Mutating a minibinder against a Gallaecimonas acetyltransferase

The target was N-acetyltransferase GCN5 from Gallaecimonas.

Target sequence: MLLETPRLTLSPTGPLDRDFFFALQSDPSVMAFVANNRTEAMIEDKFQQACLPWDKTAPQWLSLVVREKASNSPIGLHGFRCNWAHRQAELGFLFAPAFQGQGYAKEATLAIIALARDLGFHKLAAVVTSGNTPSAGLLEKCGFEREGVLKEHFLLNGRWHDDWHYGLLLGQ

Starting binder sequence: QSIRTDFYYFLNQLARYLSKEEQKDMEKFVKAFQTKKGEKEGFKAFKKLFERLKKYFKKNRKKFTEKDIKKFDKYMKYWEKIK

In silico complex, binder last:
């Protein structure tokens, strides 16, 4: 699986992506609205899962490395976790700070939407922690709608946050 | 797309079958390409690793899709020319 956009490639996370995967998952600015402090062992487990062979019935996340074509540099991680029984998938993404604000996240997300449509999914979902306005804005620009708010649903760094639930119907 | 993007994809697909130590060596090699180091010097430095990858691929072709096989054969031919 190799996805291409005008400026980007998206390809499955593999063993050669280890340093980038760990750097991104360890960056407090990247993880600010995503997870509490992760140990090296937790990141290692996620990396091993990300490197497993994947198809749309797999229980683990599809994990793709987003690369800028001009530099061949990895700039982010993108993908989804499937509920194939209901033809649904949940998106997740992380982008390096140096590559934010350049339309890369939208360009990558549109490619992921196209992939999910081609695989026969009916609906995409995303969950955004309250306060993460850039991610909410990105999803809205990609055609997602906020479908619900779960109040004080996520304990992050000692504070309760709402979960903003987004959805996109793929017209299947 | 440039040969570096397809080459990186190819190496990453094969690296799944290497030991953790060999994966670390492969990562150092790939970083050398990404810093504009010459492809020829990179292949010379990791020649033994590439010979093992070729043998592994030939023995394990059934583990790969037809698309992957065509890409692997393309890059194996490319590597023969760089010697």

All structures and outcomes here were computed predictions, and none was confirmed by experiment.

1. The first variant added Y8F and Q23W to the starting binder. Y8, on helix 1, had hydrogen-bonded to the target's D17 and L16 backbone and rested against its R67, while Q23, on helix 2, touched target P15. The variant was the weaker predicted binder and was dropped. It could not be placed reliably on the target, leaving it unclear whether the missing hydroxyl or the bulky tryptophan mattered.

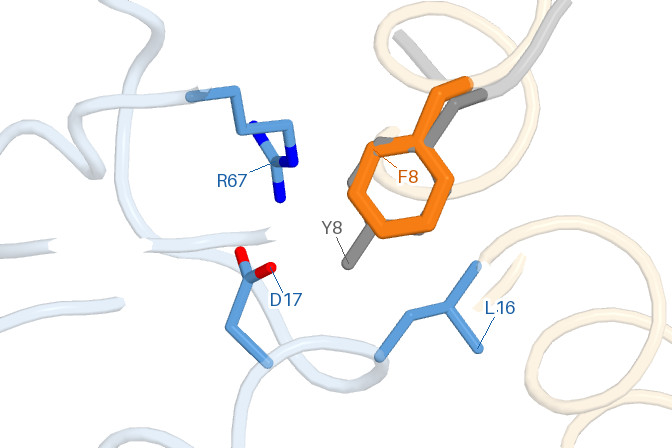
Y8F beside target L16, D17 and R67, with the old side chain gray, the new one orange and target residues blue. The close-ups each come from a single predicted structure, whose polar contacts are dashed; the description keeps to bonds found in a majority of the models.

2. The binder was changed by N12K and E27A. N12, on helix 1, had touched target G14 and hydrogen-bonded to the target's D17 and L16 backbone; E27, on helix 2, sat near the like charge of target D19. Predicted binding suffered, and the starting sequence remained the working design. No dependable complex emerged. Lysine may have been unable to reproduce the short amide's hydrogen bonds, though E27A could also have contributed.

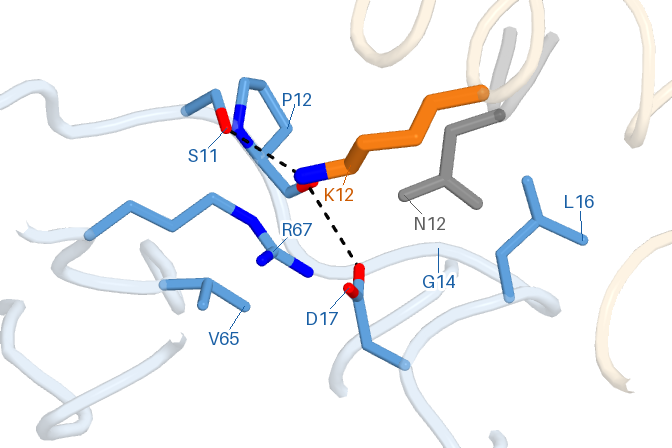
N12K among target residues including G14, L16 and D17.

3. Next came D6L and E27S, replacing a helix 1 aspartate that grazed target L2 and the glutamate near target D19. The pair left predicted affinity about the same and was not kept. L6 only brushed target L2, and S27 only brushed target L16. Removing the apparent charge repulsion brought no net benefit, perhaps because neither replacement made a substantial contact.

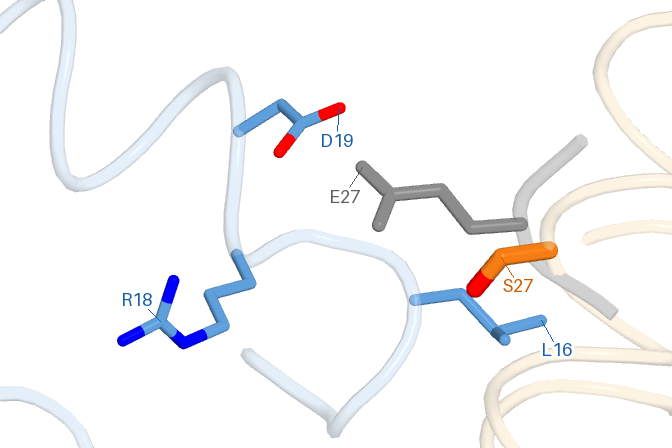
E27S near target L16, R18 and D19.

4. K20R on helix 2 and W79F on helix 4 altered residues with no persistent target contact. Predicted binding surpassed that of the working design, and both were carried forward. R20 lay near target R18, another positive charge, and F79 stayed off the interface. These contacts did not explain the gain.

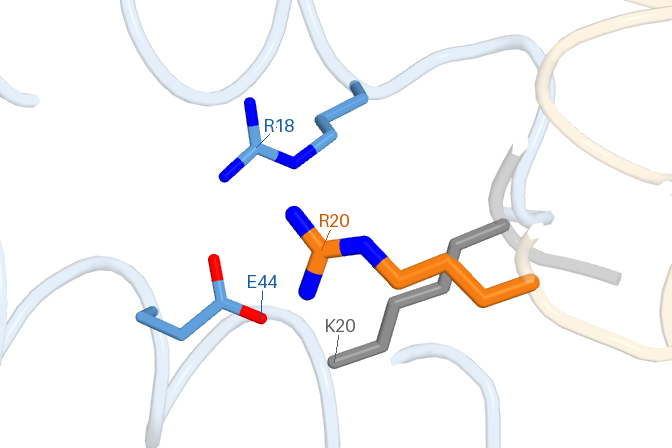
K20R with target R18 and E44.

5. The Y8R and R20V variant was built from the new working design, where Y8 hydrogen-bonded to the target's D17, R67 and L16 backbone, and R20 neighbored target R18. It was by far the weaker binder in the prediction and was discarded. No reliable binding arrangement was found. Placing arginine near the positive target R67 was a plausible cause, although R20V was not tested alone.

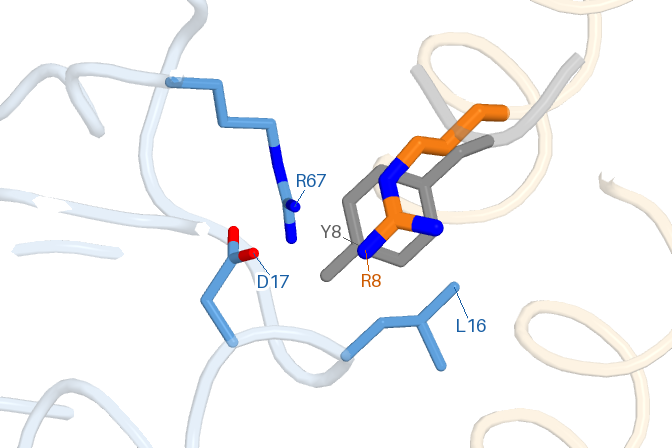
Y8R beside target L16, D17 and R67.

6. The binder then received Y8L, replacing that same hydrogen-bonding tyrosine, and G42K, at a helix 3 position without a lasting target contact. Modelled binding improved, and both mutations were kept. L8 only skimmed target N72, and K42 had no stable partner. However, binder E27 now lay against target R18 and hydrogen-bonded to the target backbone at R18 and D19. The tyrosine's bonds were evidently dispensable, and the smaller leucine may have let the helices settle differently.

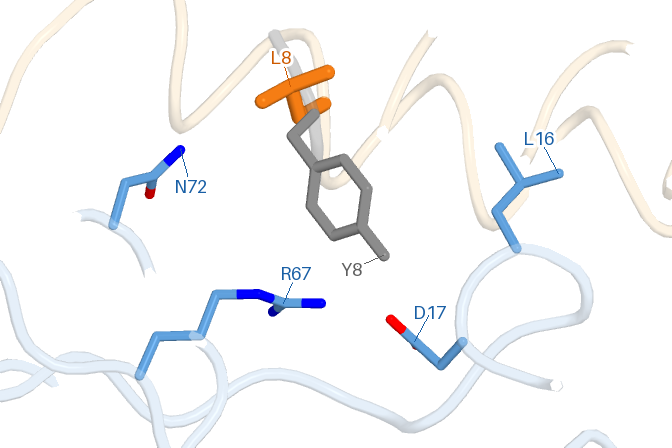
Y8L with target L16, D17, R67 and N72.

7. S19T altered a binder loop residue off the interface, while E27A removed the glutamate lying along target L16, R18 and D19. Together they decreased predicted affinity and were rejected. T19 found no partner, A27 retained only target L16, and binder M26 lost its own contact with L16. Alanine's side chain cannot hydrogen-bond, so the glutamate's newly formed bonds to the target backbone had probably outweighed its repulsion from D19.

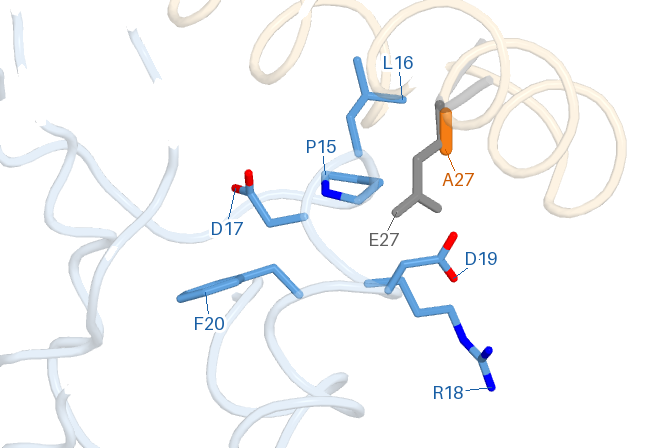
E27A along the target stretch from P15 to F20.

8. F33Y and Q34N changed neighbors on helix 2. F33 had made only glancing contact with target N72, as had Q34 with target R67, S71 and N72. Predicted binding far surpassed that of the working design, which this variant replaced. Y33 settled against target N72, while N34 hydrogen-bonded to that residue's side chain and backbone and, through its own backbone, to target S73. Binder E27 let go of target R18, but the closer polar fit to the N72 loop seemingly more than compensated. Neither mutation could be credited alone.

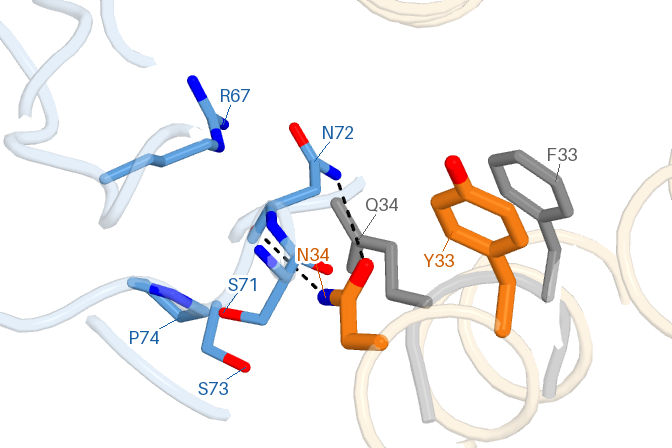
Q34N and F33Y with target R67 and S71 through P74.

9. The S2Q and K54M variant was built from that design, changing residues on helices 1 and 3 that had no regular contact with the target. It came out as the weaker predicted binder and was set aside. Q2 grazed target E4, and M54 stayed clear. Binder L8 lost target N72, and binder N34 lost its bond to the N72 backbone and its packing against S73, suggesting an indirect loosening at this target loop.

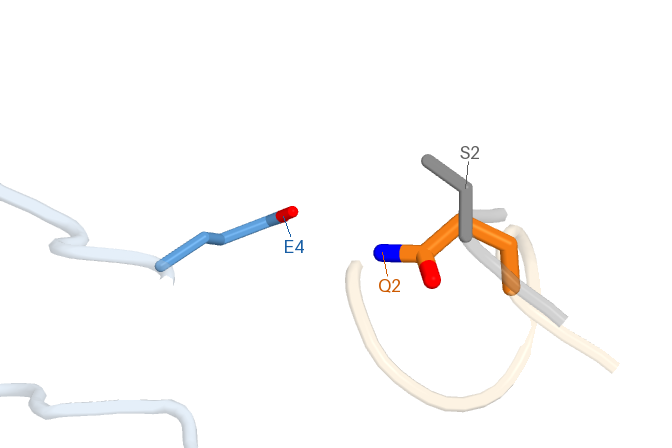
S2Q near target E4.

10. The binder was changed by E21K on helix 2 and M76K on helix 4, where neither original residue engaged the target. There was essentially no net effect on computed binding, so the working design stood. Neither lysine engaged the target either, which probably explained why the added positive charge was tolerated.

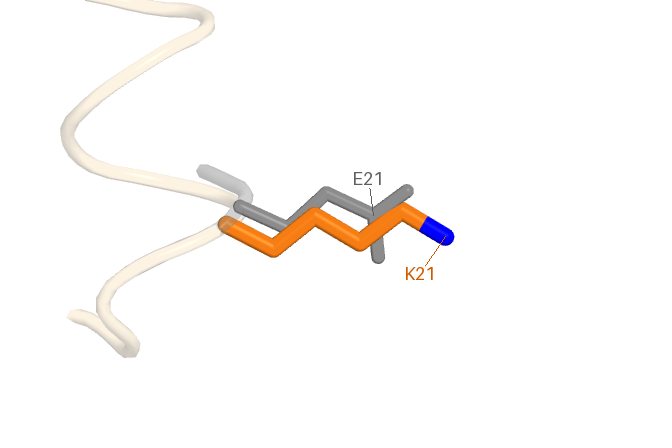
E21K, with no target residue close enough to be drawn.

11. D6S and L8K replaced an aspartate near the like-charged target E4 and a leucine by now nestled against target N72. They sharply decreased predicted affinity and were not retained. S6 had no lasting contact. K8 hydrogen-bonded to target N72 but approached the positive target R67, while binder Y9, M26 and N34 each lost some contact. Repulsion and a shifted fit may have cost more than the new bond supplied.

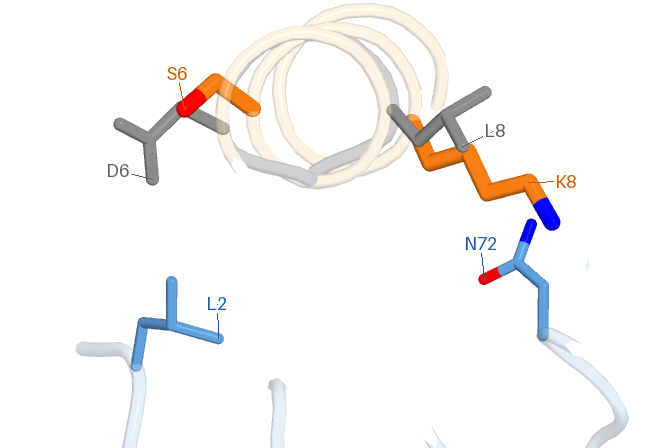
L8K and D6S with target L2 and N72.

12. D6E and L8E revisited the same residues, beside target E4 and N72 respectively. Predicted binding trailed far behind that of the working design, which stayed in place. E6 had no steady partner, whereas E8 formed a salt bridge with target R67. Binder R4 and T5 gained contacts, but Y9 lost its hydrogen bond to target M1, and L11 came off target L16. With both charges faring badly, position 8 seemed to prefer a neutral side chain, although D6 changed each time too.

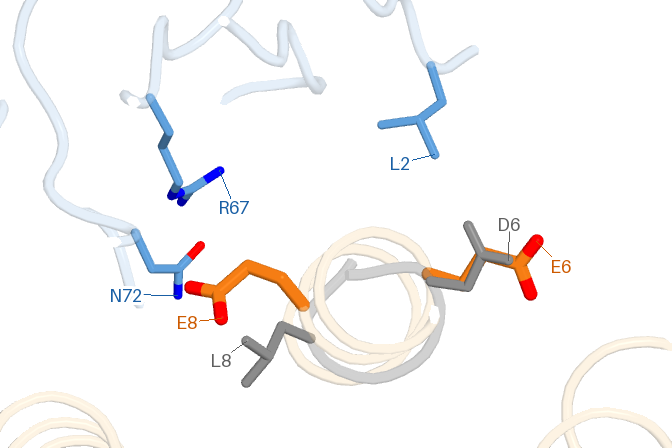
L8E and D6E with target L2, R67 and N72.

13. Another variant carried Y9L and R20D. Y9, on helix 1, had lain against target M1 and S11 and hydrogen-bonded to the M1 backbone; R20 sat near target R18. This was the weaker predicted binder and was dropped. L9 leaned on target L2 instead, D20 formed no salt bridge with R18, and binder L8 left target N72. Leucine lacks tyrosine's reach and hydroxyl, which may account for the loss.

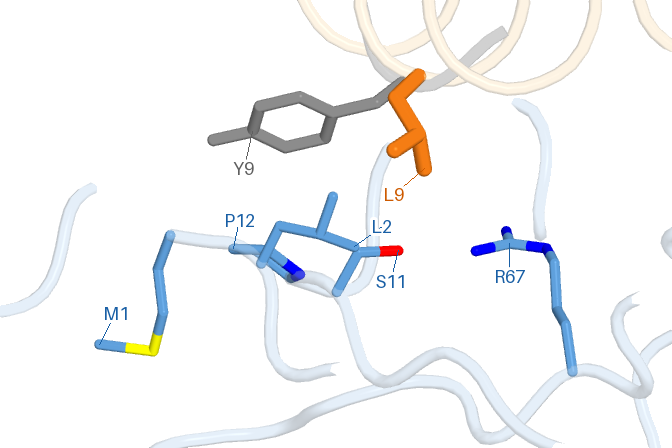
Y9L with target M1, L2, S11, P12 and R67.

14. The binder was changed by Y9N and Y33S, removing the tyrosines that met target M1 and N72, respectively. Modelled binding was impaired, and neither mutation was kept. N9 only brushed target M1, S11 and P12, S33 lost touch with the target, and binder N34 lost its bond to the N72 backbone. Both replacements were polar but probably too short, and new contacts from binder T5 and E27 did not make up the difference.

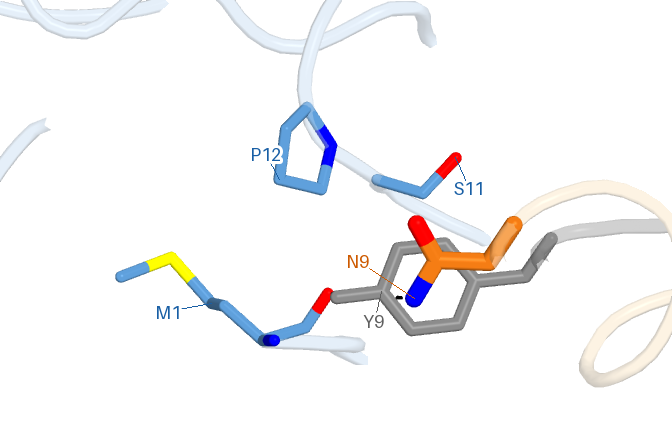
Y9N near target M1, S11 and P12.

15. L8V and K42Y came next. In the working design, L8 rested on target N72, and K42 had come to touch target S71 and hydrogen-bond to its backbone. The mutations greatly decreased predicted affinity and were discarded. V8 scarcely reached target R67 and N72, Y42 held no contact, and binder L11 and N34 lost packing against target L16 and S73, respectively. Shortening the leucine and losing the flexible lysine donor may both have weakened the hold on the loop.

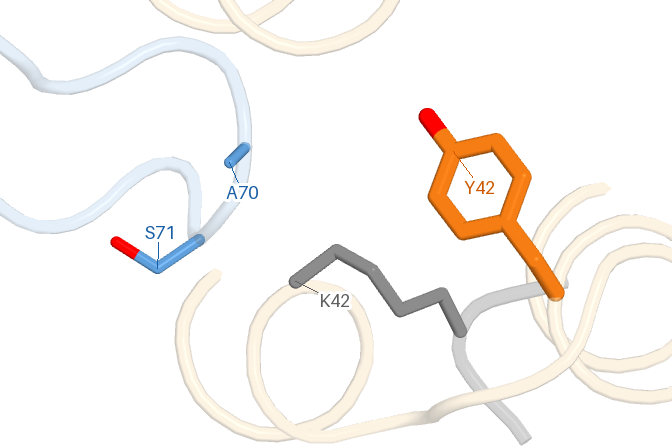
K42Y near target A70 and S71.

16. Y9T and Q23L replaced the tyrosine at target M1 and S11 and the glutamine against target P15. Predicted binding fell far short of the working design's, so both were rejected. L23 still met P15, but T9 only grazed S11, and binder L8 and L11 lost their packing. Every smaller residue tried at position 9 had lost the M1 hydrogen bond, pointing to a need for tyrosine, though each came with a second mutation.

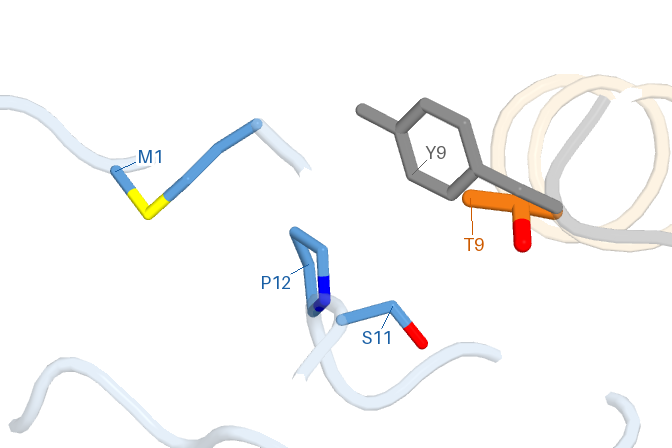
Y9T near target M1, S11 and P12.

17. The K31Y and N34S variant was built from the working design, where K31, on helix 2, formed a salt bridge with target D19 and N34 bonded to target N72 and S73. It was much the weaker predicted binder and was not adopted. Y31 made no stable contact, S34 merely skimmed target S71 and N72, and binder Y9 traded its bond to target M1 for one to target T9. Losing both polar anchors on helix 2 was the likely cause.

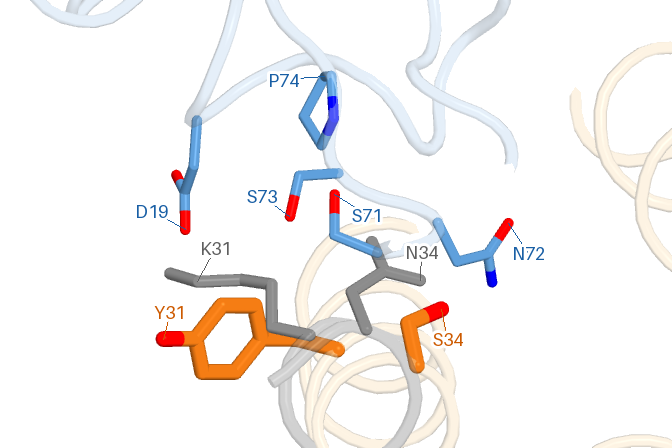
N34S and K31Y with target D19 and S71 through P74.

18. The binder was changed by D6M and E27R. D6 had been near target E4, while E27 touched target L16 and D19 and bonded to the D19 backbone. Predicted binding declined, and the working design was retained. M6 met target L2, and R27 bonded to the target's P15 backbone but approached its positive R18. Binder K31 lost its salt bridge, Y9 its M1 bond and L8 its packing, so the new contacts apparently displaced more useful ones.

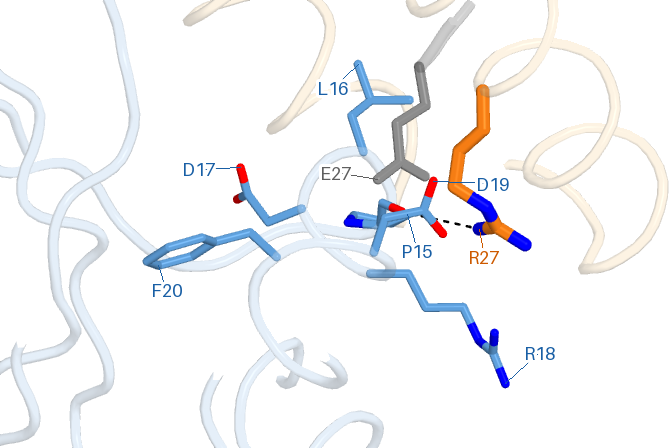
E27R along the target stretch from P15 to F20.

The best design overall was variant 8, carrying Y8L, K20R, F33Y, Q34N, G42K and W79F. It was predicted to bind far better than the start, with a confidently modelled interface.

Final binder sequence: QSIRTDFLYFLNQLARYLSREEQKDMEKFVKAYNTKKGEKEKFKAFKKLFERLKKYFKKNRKKFTEKDIKKFDKYMKYFEKIK

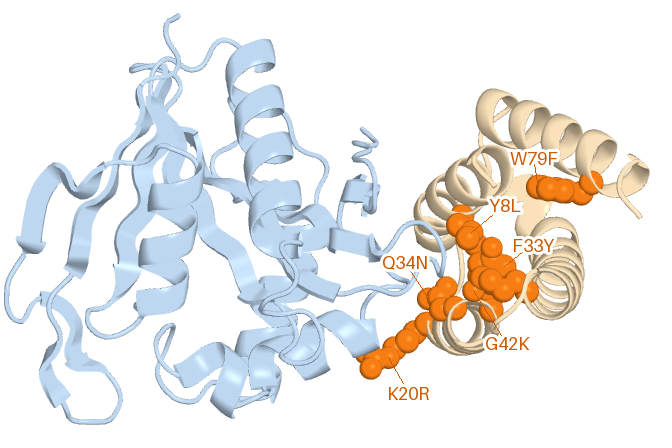
The final complex, with the target pale blue, the binder pale orange and side chains that differ from the start as orange spheres.

The predictions favored a binder that held several target loops at once. At target S71 to S73, that meant an aromatic Y33, a short amide at N34 and a flexible hydrogen-bond donor at K42, supported by a nonpolar L8. At target M1, it meant the long, hydroxyl-bearing ring of Y9. Around target P15 and L16, binder L11, A15, R16, Q23 and M26 supplied packing, while the N12 amide bonded to L16 and D17, although most of these positions were never varied. At target D19, the preferred pairing was a positive K31 for the side chain and an E27 carboxylate for the backbone.

With the caveat that mutations always came in pairs, the predictions disfavored a charge or valine at binder position 8, smaller residues at 9, lysine at 12, alanine or arginine at 27, serine at 33 or 34, and tyrosine in place of K31 or K42. Relieving a like-charge contact or adding a salt bridge did not help when the existing loop contacts were lost along the way.